An exposed β-strand sets a binder a mixed chemical problem: its backbone offers hydrogen bonds in fixed directions, while its side chains may be charged or oily. On this target, a bacterial MaoC family dehydratase, the strand carries both glutamates and phenylalanines, with prolines and more charged residues nearby. The binder is a nanobody, and a script edits it, always working from the best design so far, which we call the reference. Every structure and outcome here is a computed prediction, not a measurement.

The target: MADKSDIGRVGKPVKMRVEEGKIREFAKAIKDPNPLYVDEAAAKAERGGIMPPPTFLMTLAHWDDGEGQPHVKLDTRRILHGEQEFEFFKPIYAGDILTAVTKVTNVFEKSGGRGGTMTFVVMDTDFTNQKSEKVATARFTVIETGQAVAS

The starting nanobody: QVQLVESGGGLAQAGGSLRLSCAASGRTSILAIMAWFRQPPGKEREFVAAGAVRIRIKYYADSVKGRFTISRDNAKNTVYLQMNSLKPEDTAVYYCAAGKRLEFPFASDFDYWGQGTQVTVSS

Modelled complex:
Amino acid sequence: MADKSDIGRVGKPVKMRVEEGKIREFAKAIKDPNPLYVDEAAAKAERGGIMPPPTFLMTLAHWDDGEGQPHVKLDTRRILHGEQEFEFFKPIYAGDILTAVTKVTNVFEKSGGRGGTMTFVVMDTDFTNQKSEKVATARFTVIETGQAVAS
Amino acid sequence: QVQLVESGGGLAQAGGSLRLSCAASGRTSILAIMAWFRQPPGKEREFVAAGAVRIRIKYYADSVKGRFTISRDNAKNTVYLQMNSLKPEDTAVYYCAAGKRLEFPFASDFDYWGQGTQVTVSS
């Protein structure tokens, strides 16, 4: 079970390449025909290059070899995914290489209201580009539920 | 046809706080992003912060990161800018803007603009 001693745990850095082909596939999957995602000439003229949709950073998981997540003692059979938030500070372009570092920033408990304790683990992932500039932060909350049924 | 009305500007001391509000009215269902820009005295208008209308995506200029927070009240179609640790360099007319596409917030991409509210930070 996670507790406050897990605050500050850090996963292995994960490198992610922002690939134009993956951006095109992602844009089609979310049905967003914005030329900035699919039309290199238009995107270059308007913004200097193809840019990913803001939710594209969710694809980081495809680059993680299993060591990018901080080691936290969780019962994977009792895991719920809480909210996710993105904050952006600089533009991201196709061709960028992002280094993502995930860290446990908070751990707290709440009563589940039915005698179960829920443990909330908050993790922040900082994305840094090839110029050593911080471009984005994603915040992700994992919830470990107590026993909600007979035990 | 969207109207934006700013409020909450005024005078603050360095190190102090202010909270700006921007209420949107009209055809707000077409909006994807709401933003704050500012124009310091004698300078060009510059980006401050933006937030997506329907999902938890936010954008911040480096100069305000960690000091300013954008938030939204969905029921009121209102976006807020909480400005903490104010500096004299934050003195500007602050403009609310809104756009129909969710993208990195370049000023040329915003379709609707408010009238502006003055923020003055004294040393």
């Amino acid at each position: 079970m996670a507790d406050k001693s897990d605050i500050g745990r850090v996963g292995k850095p994960v490198k992610m390449r922002v690939e134009e082909g993956k951006i095109r596939e992602f844009a089609k999957a979310i049905k967003d025909p914005n030329p900035l995602y699919v039309d290199e000439a238009a995107a270059k003229a308007e913004r200097g290059g193809i840019m990913p949709p803001p939710t594209f950073l969710m694809t980081l998981a495809h680059w993680d070899d299993g060591e990018g997540q901080p080691h936290v003692k969780l019962d994977t059979r009792r895991i719920l995914h809480g909210e996710q938030e993105f904050e952006f500070f600089k533009p991201i372009y196709a061709g960028d290489i992002l280094t993502a570092v995930t860290k446990v920033t908070n751990v707290f408990e709440k009563s589940g209201g039915r005698g179960g304790t829920m443990t909330f683990v908050v993790m922040d992932t900082d994305f840094t580009n090839q110029k050593s500039e911080k471009v984005a932060t994603a915040r992700f909350t994992v919830i470990e539920t107590g026993q909600a049924v007979a035990s | 046809q969207v109207q934006l009305v700013e409020s909450g500007g005024g005078l603050a001391q360095a190190g102090g706080s202010l909270r700006l509000s921007c209420a949107a009215s009209g055809r707000t269902s077409i909006l994807a992003i709401m933003a704050w820009f500012r124009q310091p005295p004698g300078k060009e208008r510059e980006f401050v912060a933006a937030g997506a209308v329907r999902i938890r995506i936010k954008y911040y200029a480096d100069s305000v990161k960690g000091r300013f927070t954008i938030s939204r009240d969905n029921a009121k179609n209102t976006v807020y800018l909480q400005m903490n640790s104010l500096k004299p360099e934050d003195t500007a007319v602050y403009y609310c803007a809104a756009g129909k596409r969710l993208e990195f917030p370049f000023a040329s991409d915003f379709d609707y603009w408010g009238q502006g509210t003055q923020v003055t930070v004294s040393s």

Residues are numbered sequentially along each chain, not by an antibody scheme. At the start, the binder's CDR2 loop and adjoining framework run alongside the strand, with Arg56, Lys58 and Tyr60 forming backbone hydrogen bonds to target Phe86 and Phe88. The CDR3 loop covers a neighboring patch that includes target Arg47, Met51 and Pro91.

If this binder is edited by Tyr59Asn in CDR2, it is predicted to bind much less strongly. The tyrosine rests against target Phe88, whereas the asparagine design has no reliably placed complex. A small polar amide is probably a poor substitute for a ring beside phenylalanine.

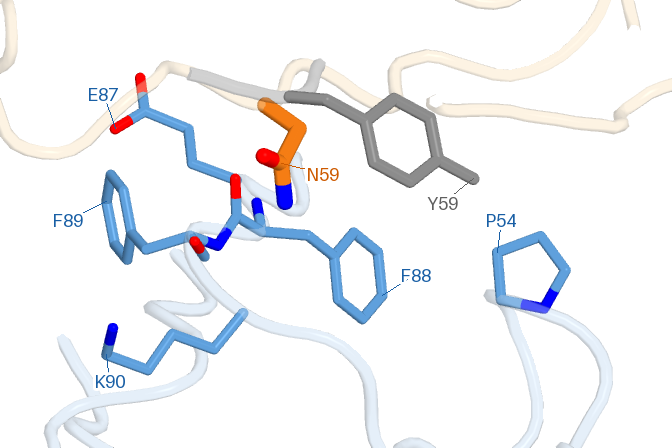
Tyr59Asn is laid onto the reference pose, with the old side chain gray, the new one orange, and target Pro54, Glu87, Phe88, Phe89 and Lys90 blue. Throughout, dashed lines are the polar contacts of just the one model drawn; the description keeps to bonds found in a majority of the models.

Predicted affinity for Arg56Trp, also in CDR2, is severely compromised. The arginine lies against target Glu83 and Glu85 and forms a salt bridge with Glu83. With tryptophan, no dependable binding arrangement emerges. Its bulky, neutral ring presumably cannot replace a positive charge next to these acids.

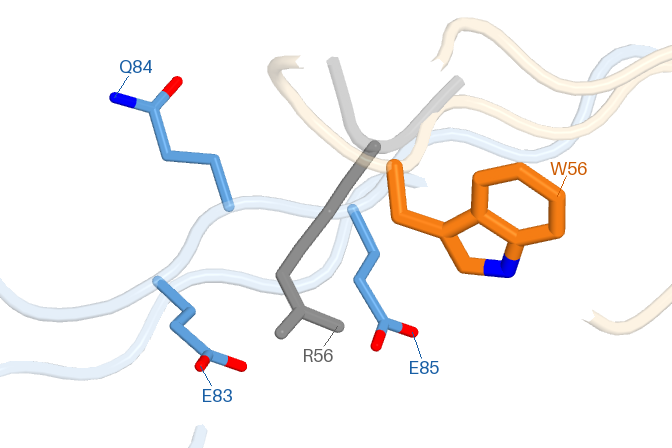
Arg56Trp is shown with target Glu83, Gln84 and Glu85.

Introduced into the reference, the CDR3 edit Phe104Ile produces a loss in predicted binding. Phenylalanine spans target Met51, Phe89, Lys90 and Pro91. Isoleucine keeps only Met51 from that group, though it adds a backbone hydrogen bond to target Arg47. Binder Asp109 also ends up near the like charge of target Glu46. Both reduced coverage and repulsion may contribute.

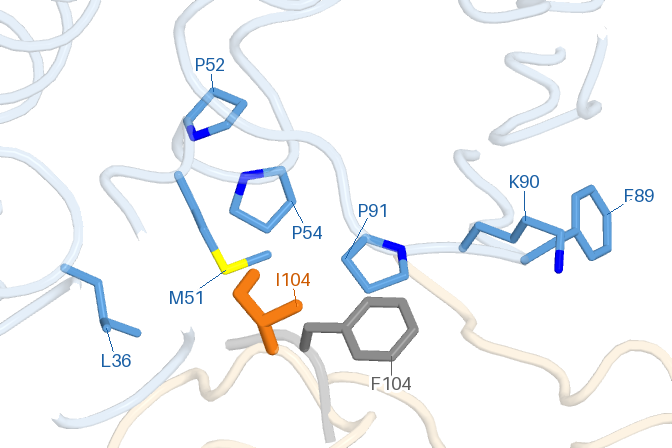
Phe104Ile is shown among target residues including Met51, Phe89, Lys90 and Pro91.

For the Arg56Asn design, computed affinity falls steeply. The reference's salt bridge to target Glu83 gives way to a complex too uncertain to describe. Asparagine can donate hydrogen bonds, but it lacks arginine's reach and charge, which suggests that polarity alone is not enough here.

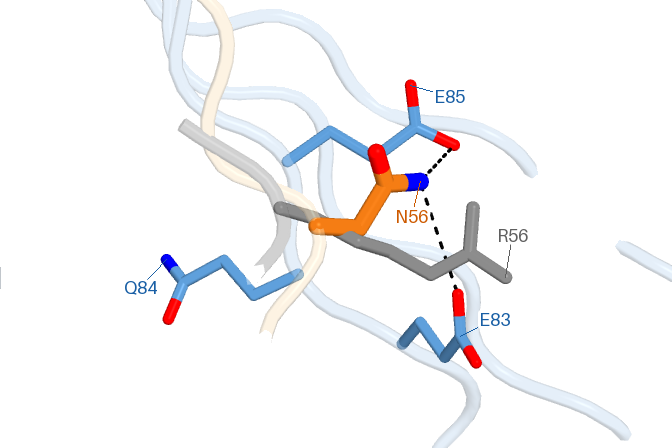
Arg56Asn appears beside target Glu83, Gln84 and Glu85.

Judged against the reference, Ile57Leu in CDR2 confers greatly diminished predicted binding. Isoleucine nestles among target Pro54, Phe86 and Phe88, while the leucine design cannot be positioned with confidence. The two side chains are hydrophobic isomers that differ in where they branch. Shape may therefore matter, as may isoleucine's greater preference for an extended backbone.

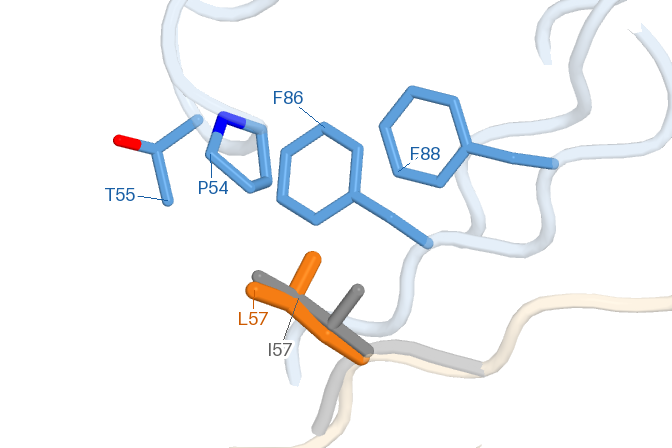
Ile57Leu is shown with target Pro54, Thr55, Phe86 and Phe88.

Leu102Val in CDR3 appears to improve modelled binding, and this design becomes the reference. Leucine sits against target Pro54, whereas the shorter valine only grazes target Pro54 and Tyr37. Elsewhere, binder Asp62 loses its salt bridge to target Lys90. These contacts do not explain the gain.

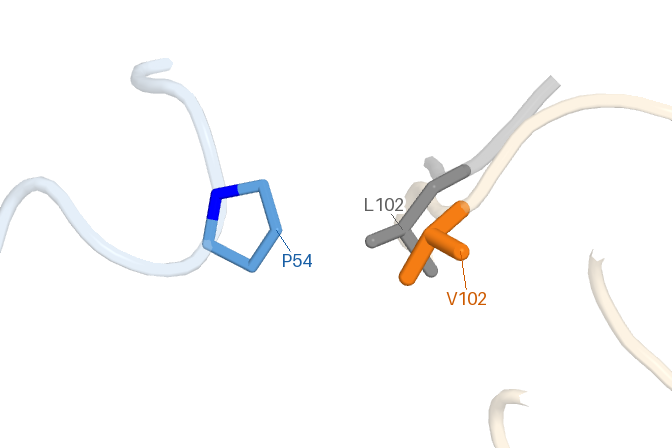
Leu102Val appears next to target Pro54.

If the new reference is edited by Ile57Asn/Val102Gln, it is expected to bind far less strongly. Polar amides replace both the isoleucine against target Pro54, Phe86 and Phe88 and the valine skimming Tyr37 and Pro54, and no convincing complex results. Burying an amide against nonpolar rings is usually costly, but the effects of the two edits cannot be separated.

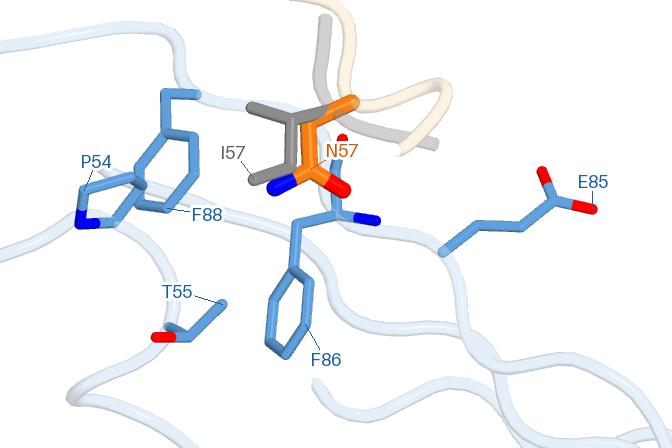
Ile57Asn is laid onto the reference pose near target Pro54, Thr55, Glu85, Phe86 and Phe88.

Predicted affinity for Arg101Ser in CDR3 is compromised. In the reference, this arginine forms a salt bridge with target Asp32. Serine makes no lasting contact with the target. The cost could come from losing contact here without gaining any elsewhere, or from what a much smaller side chain does to the loop around it.

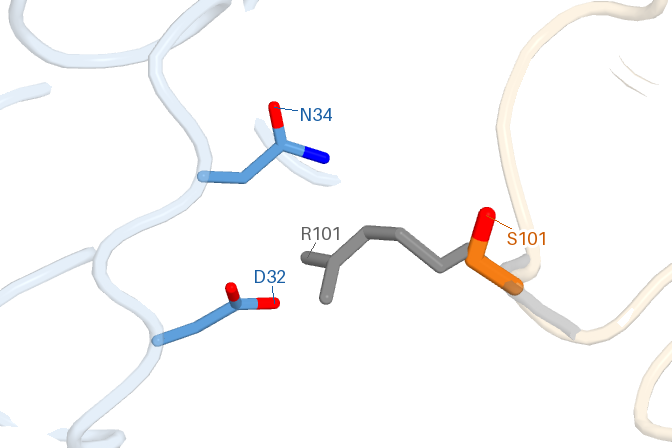
Arg101Ser is shown with target Asp32 and Asn34.

Introduced together, Arg56His/Phe106Glu produce a large loss in predicted binding. In this reference, binder Arg56 forms salt bridges with both target Glu83 and Glu85, and Phe106 in CDR3 leans on target Arg47. The edited binder has no well-defined placement. Histidine is shorter than arginine and mostly neutral, and glutamate gives up a flat aromatic face, so either edit or both could be responsible.

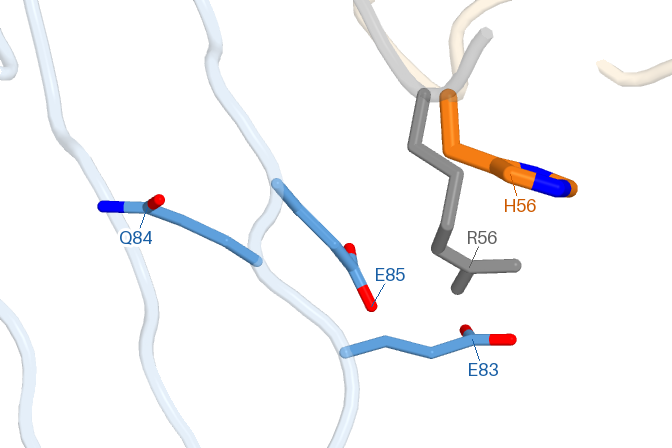
Arg56His is laid onto the reference pose beside target Glu83, Gln84 and Glu85.

For the Ile55Glu design, computed affinity rises, and this CDR2 edit joins Leu102Val in the reference. Neither isoleucine nor glutamate touches the target consistently, so direct contacts offer no explanation. A charged side chain may simply suit a position outside the interface better than an oily one, but that is conjecture.

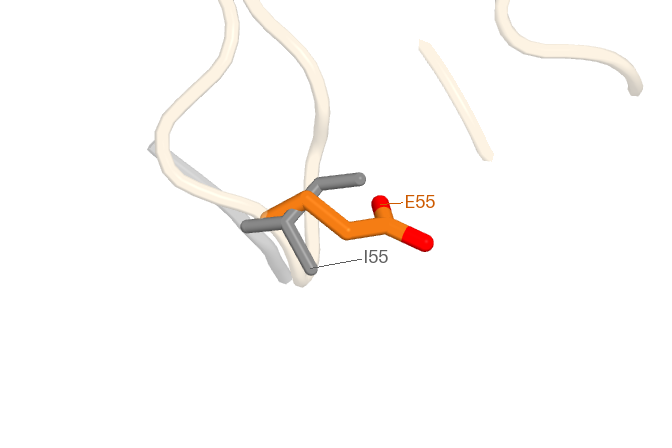
Ile55Glu is shown with no target residue close enough to draw.

Judged against this reference, Tyr59Gly confers diminished predicted binding. Tyrosine's packing against target Phe88 dwindles to a glancing touch. CDR3 loses contacts too: binder Arg101 no longer rests on target Asn34, nor binder Phe104 on target Phe89. Glycine and asparagine both remove the ring and both fare worse, suggesting that it helps seat the binder.

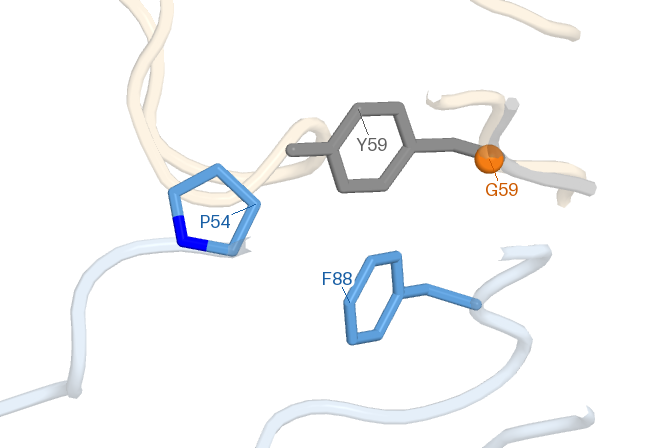
Tyr59Gly appears with target Pro54 and Phe88.

Phe104Val appears to impair modelled binding severely. In the current reference, phenylalanine covers target Phe88, Phe89, Lys90 and Pro91, whereas valine contacts only Met51. The salt bridge between binder Asp62 and target Lys90 returns without rescuing the design. As with isoleucine, a smaller branched side chain seems unable to cover the surface that a ring does.

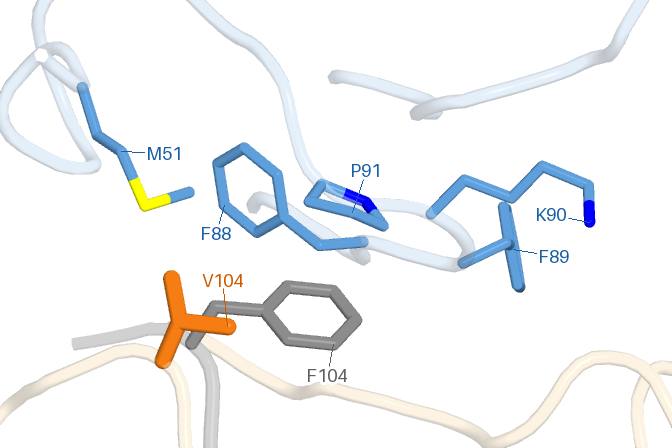
Phe104Val is shown with target Met51, Phe88, Phe89, Lys90 and Pro91.

If the binder is edited by Arg101Leu, it is predicted to bind about as strongly, and the reference keeps its arginine. Leucine gives up the salt bridge to target Asp32 and the packing against Asn34, with no persistent contact in return. Meanwhile, binder Glu103 moves its hydrogen bond from target Asn34 to Tyr37 and settles against target Tyr37 and Met51. The salt bridge thus looks dispensable. Leucine's bulk, or this rearrangement, may supply something that serine does not.

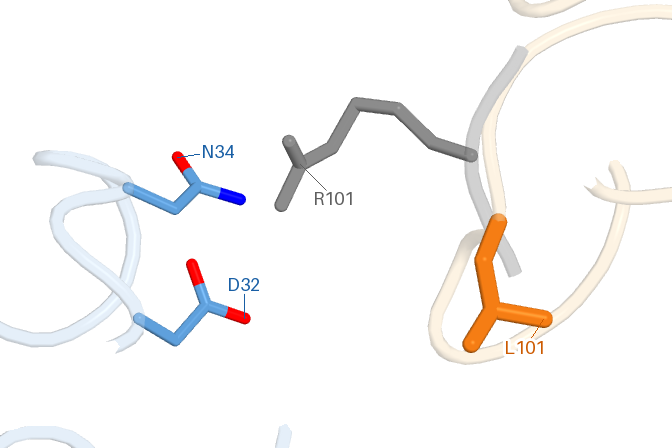
Arg101Leu appears beside target Asp32 and Asn34.

Predicted affinity for Ile57Arg/Phe106Gly is severely compromised. The reference has isoleucine among target Pro54, Phe86 and Phe88 and phenylalanine against target Arg47, while the edited design yields no trustworthy complex. A long, charged side chain probably fits that nonpolar cluster badly, and glycine leaves nothing to rest on Arg47, but either change could account for the loss.

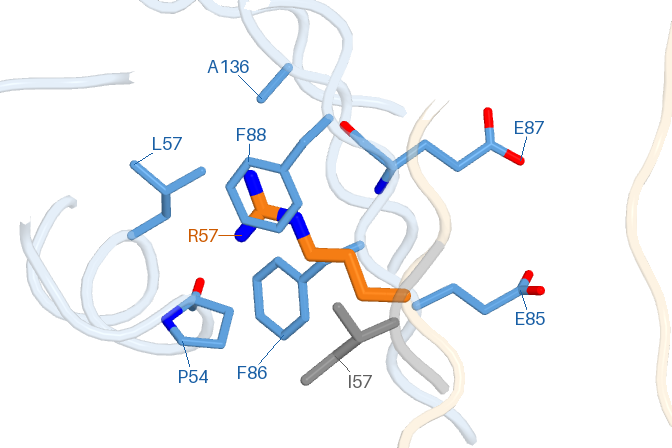
Ile57Arg is laid onto the reference pose near target Pro54, Leu57, Phe86 and Phe88.

Introduced into the reference, the CDR3 pair Phe104Trp/Ser108Arg produces a gain in predicted binding, and both edits are kept. Tryptophan retains phenylalanine's contacts with target Phe88, Phe89, Lys90 and Pro91 while also reaching Met51. At binder position 108, serine only brushes target Arg47, whereas arginine lies against target Glu46. A broader ring and a positive charge near an acid are both plausible benefits, but neither edit is tested alone.

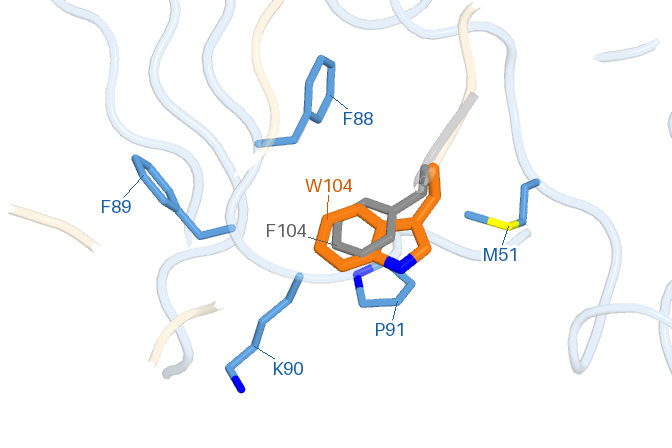
Phe104Trp is shown with target Met51, Phe88, Phe89, Lys90 and Pro91.

The best design overall carries Ile55Glu/Leu102Val/Phe104Trp/Ser108Arg. It is predicted to bind far better than the starting nanobody, and its interface is modelled with confidence.

The final nanobody: QVQLVESGGGLAQAGGSLRLSCAASGRTSILAIMAWFRQPPGKEREFVAAGAVRERIKYYADSVKGRFTISRDNAKNTVYLQMNSLKPEDTAVYYCAAGKRVEWPFARDFDYWGQGTQVTVSS

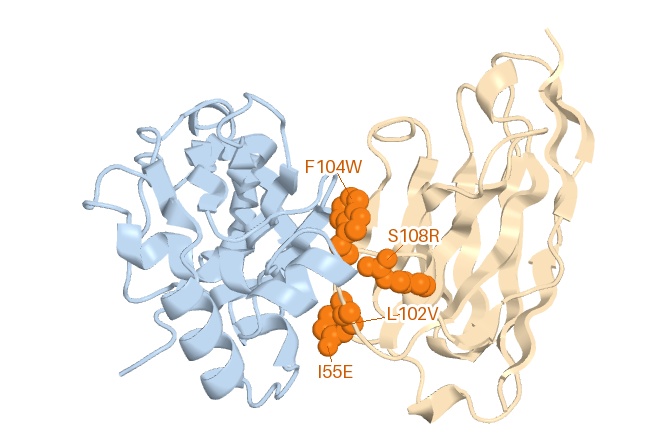
The whole final complex shows the target in pale blue and the binder in pale orange, with side chains that differ from the start as orange spheres.

The predictions favor a binder that pairs its backbone with the target strand through positions 56, 58 and 60 and matches the side chains along it. That means a long positive side chain at 56 for target Glu83 and Glu85, isoleucine at 57 among target Pro54, Phe86 and Phe88, and an aromatic ring at 59 against target Phe88. In CDR3, they favor a large aromatic at 104 to cover target Phe88 through Pro91, with tryptophan there and arginine at 108 the best combination tried. Binder Glu103, Phe106 and Asp109 engage target Arg47 in the final model, though their separate contributions are untested. Position 101 accepts arginine or leucine, and glutamate at 55 and valine at 102 help for reasons the contacts leave open.

The changes to avoid, by these predictions, are neutral replacements for binder Arg56, any of the tested substitutes for Ile57 (even leucine), loss of the ring at 59 or 104, and shrinking 101 to serine.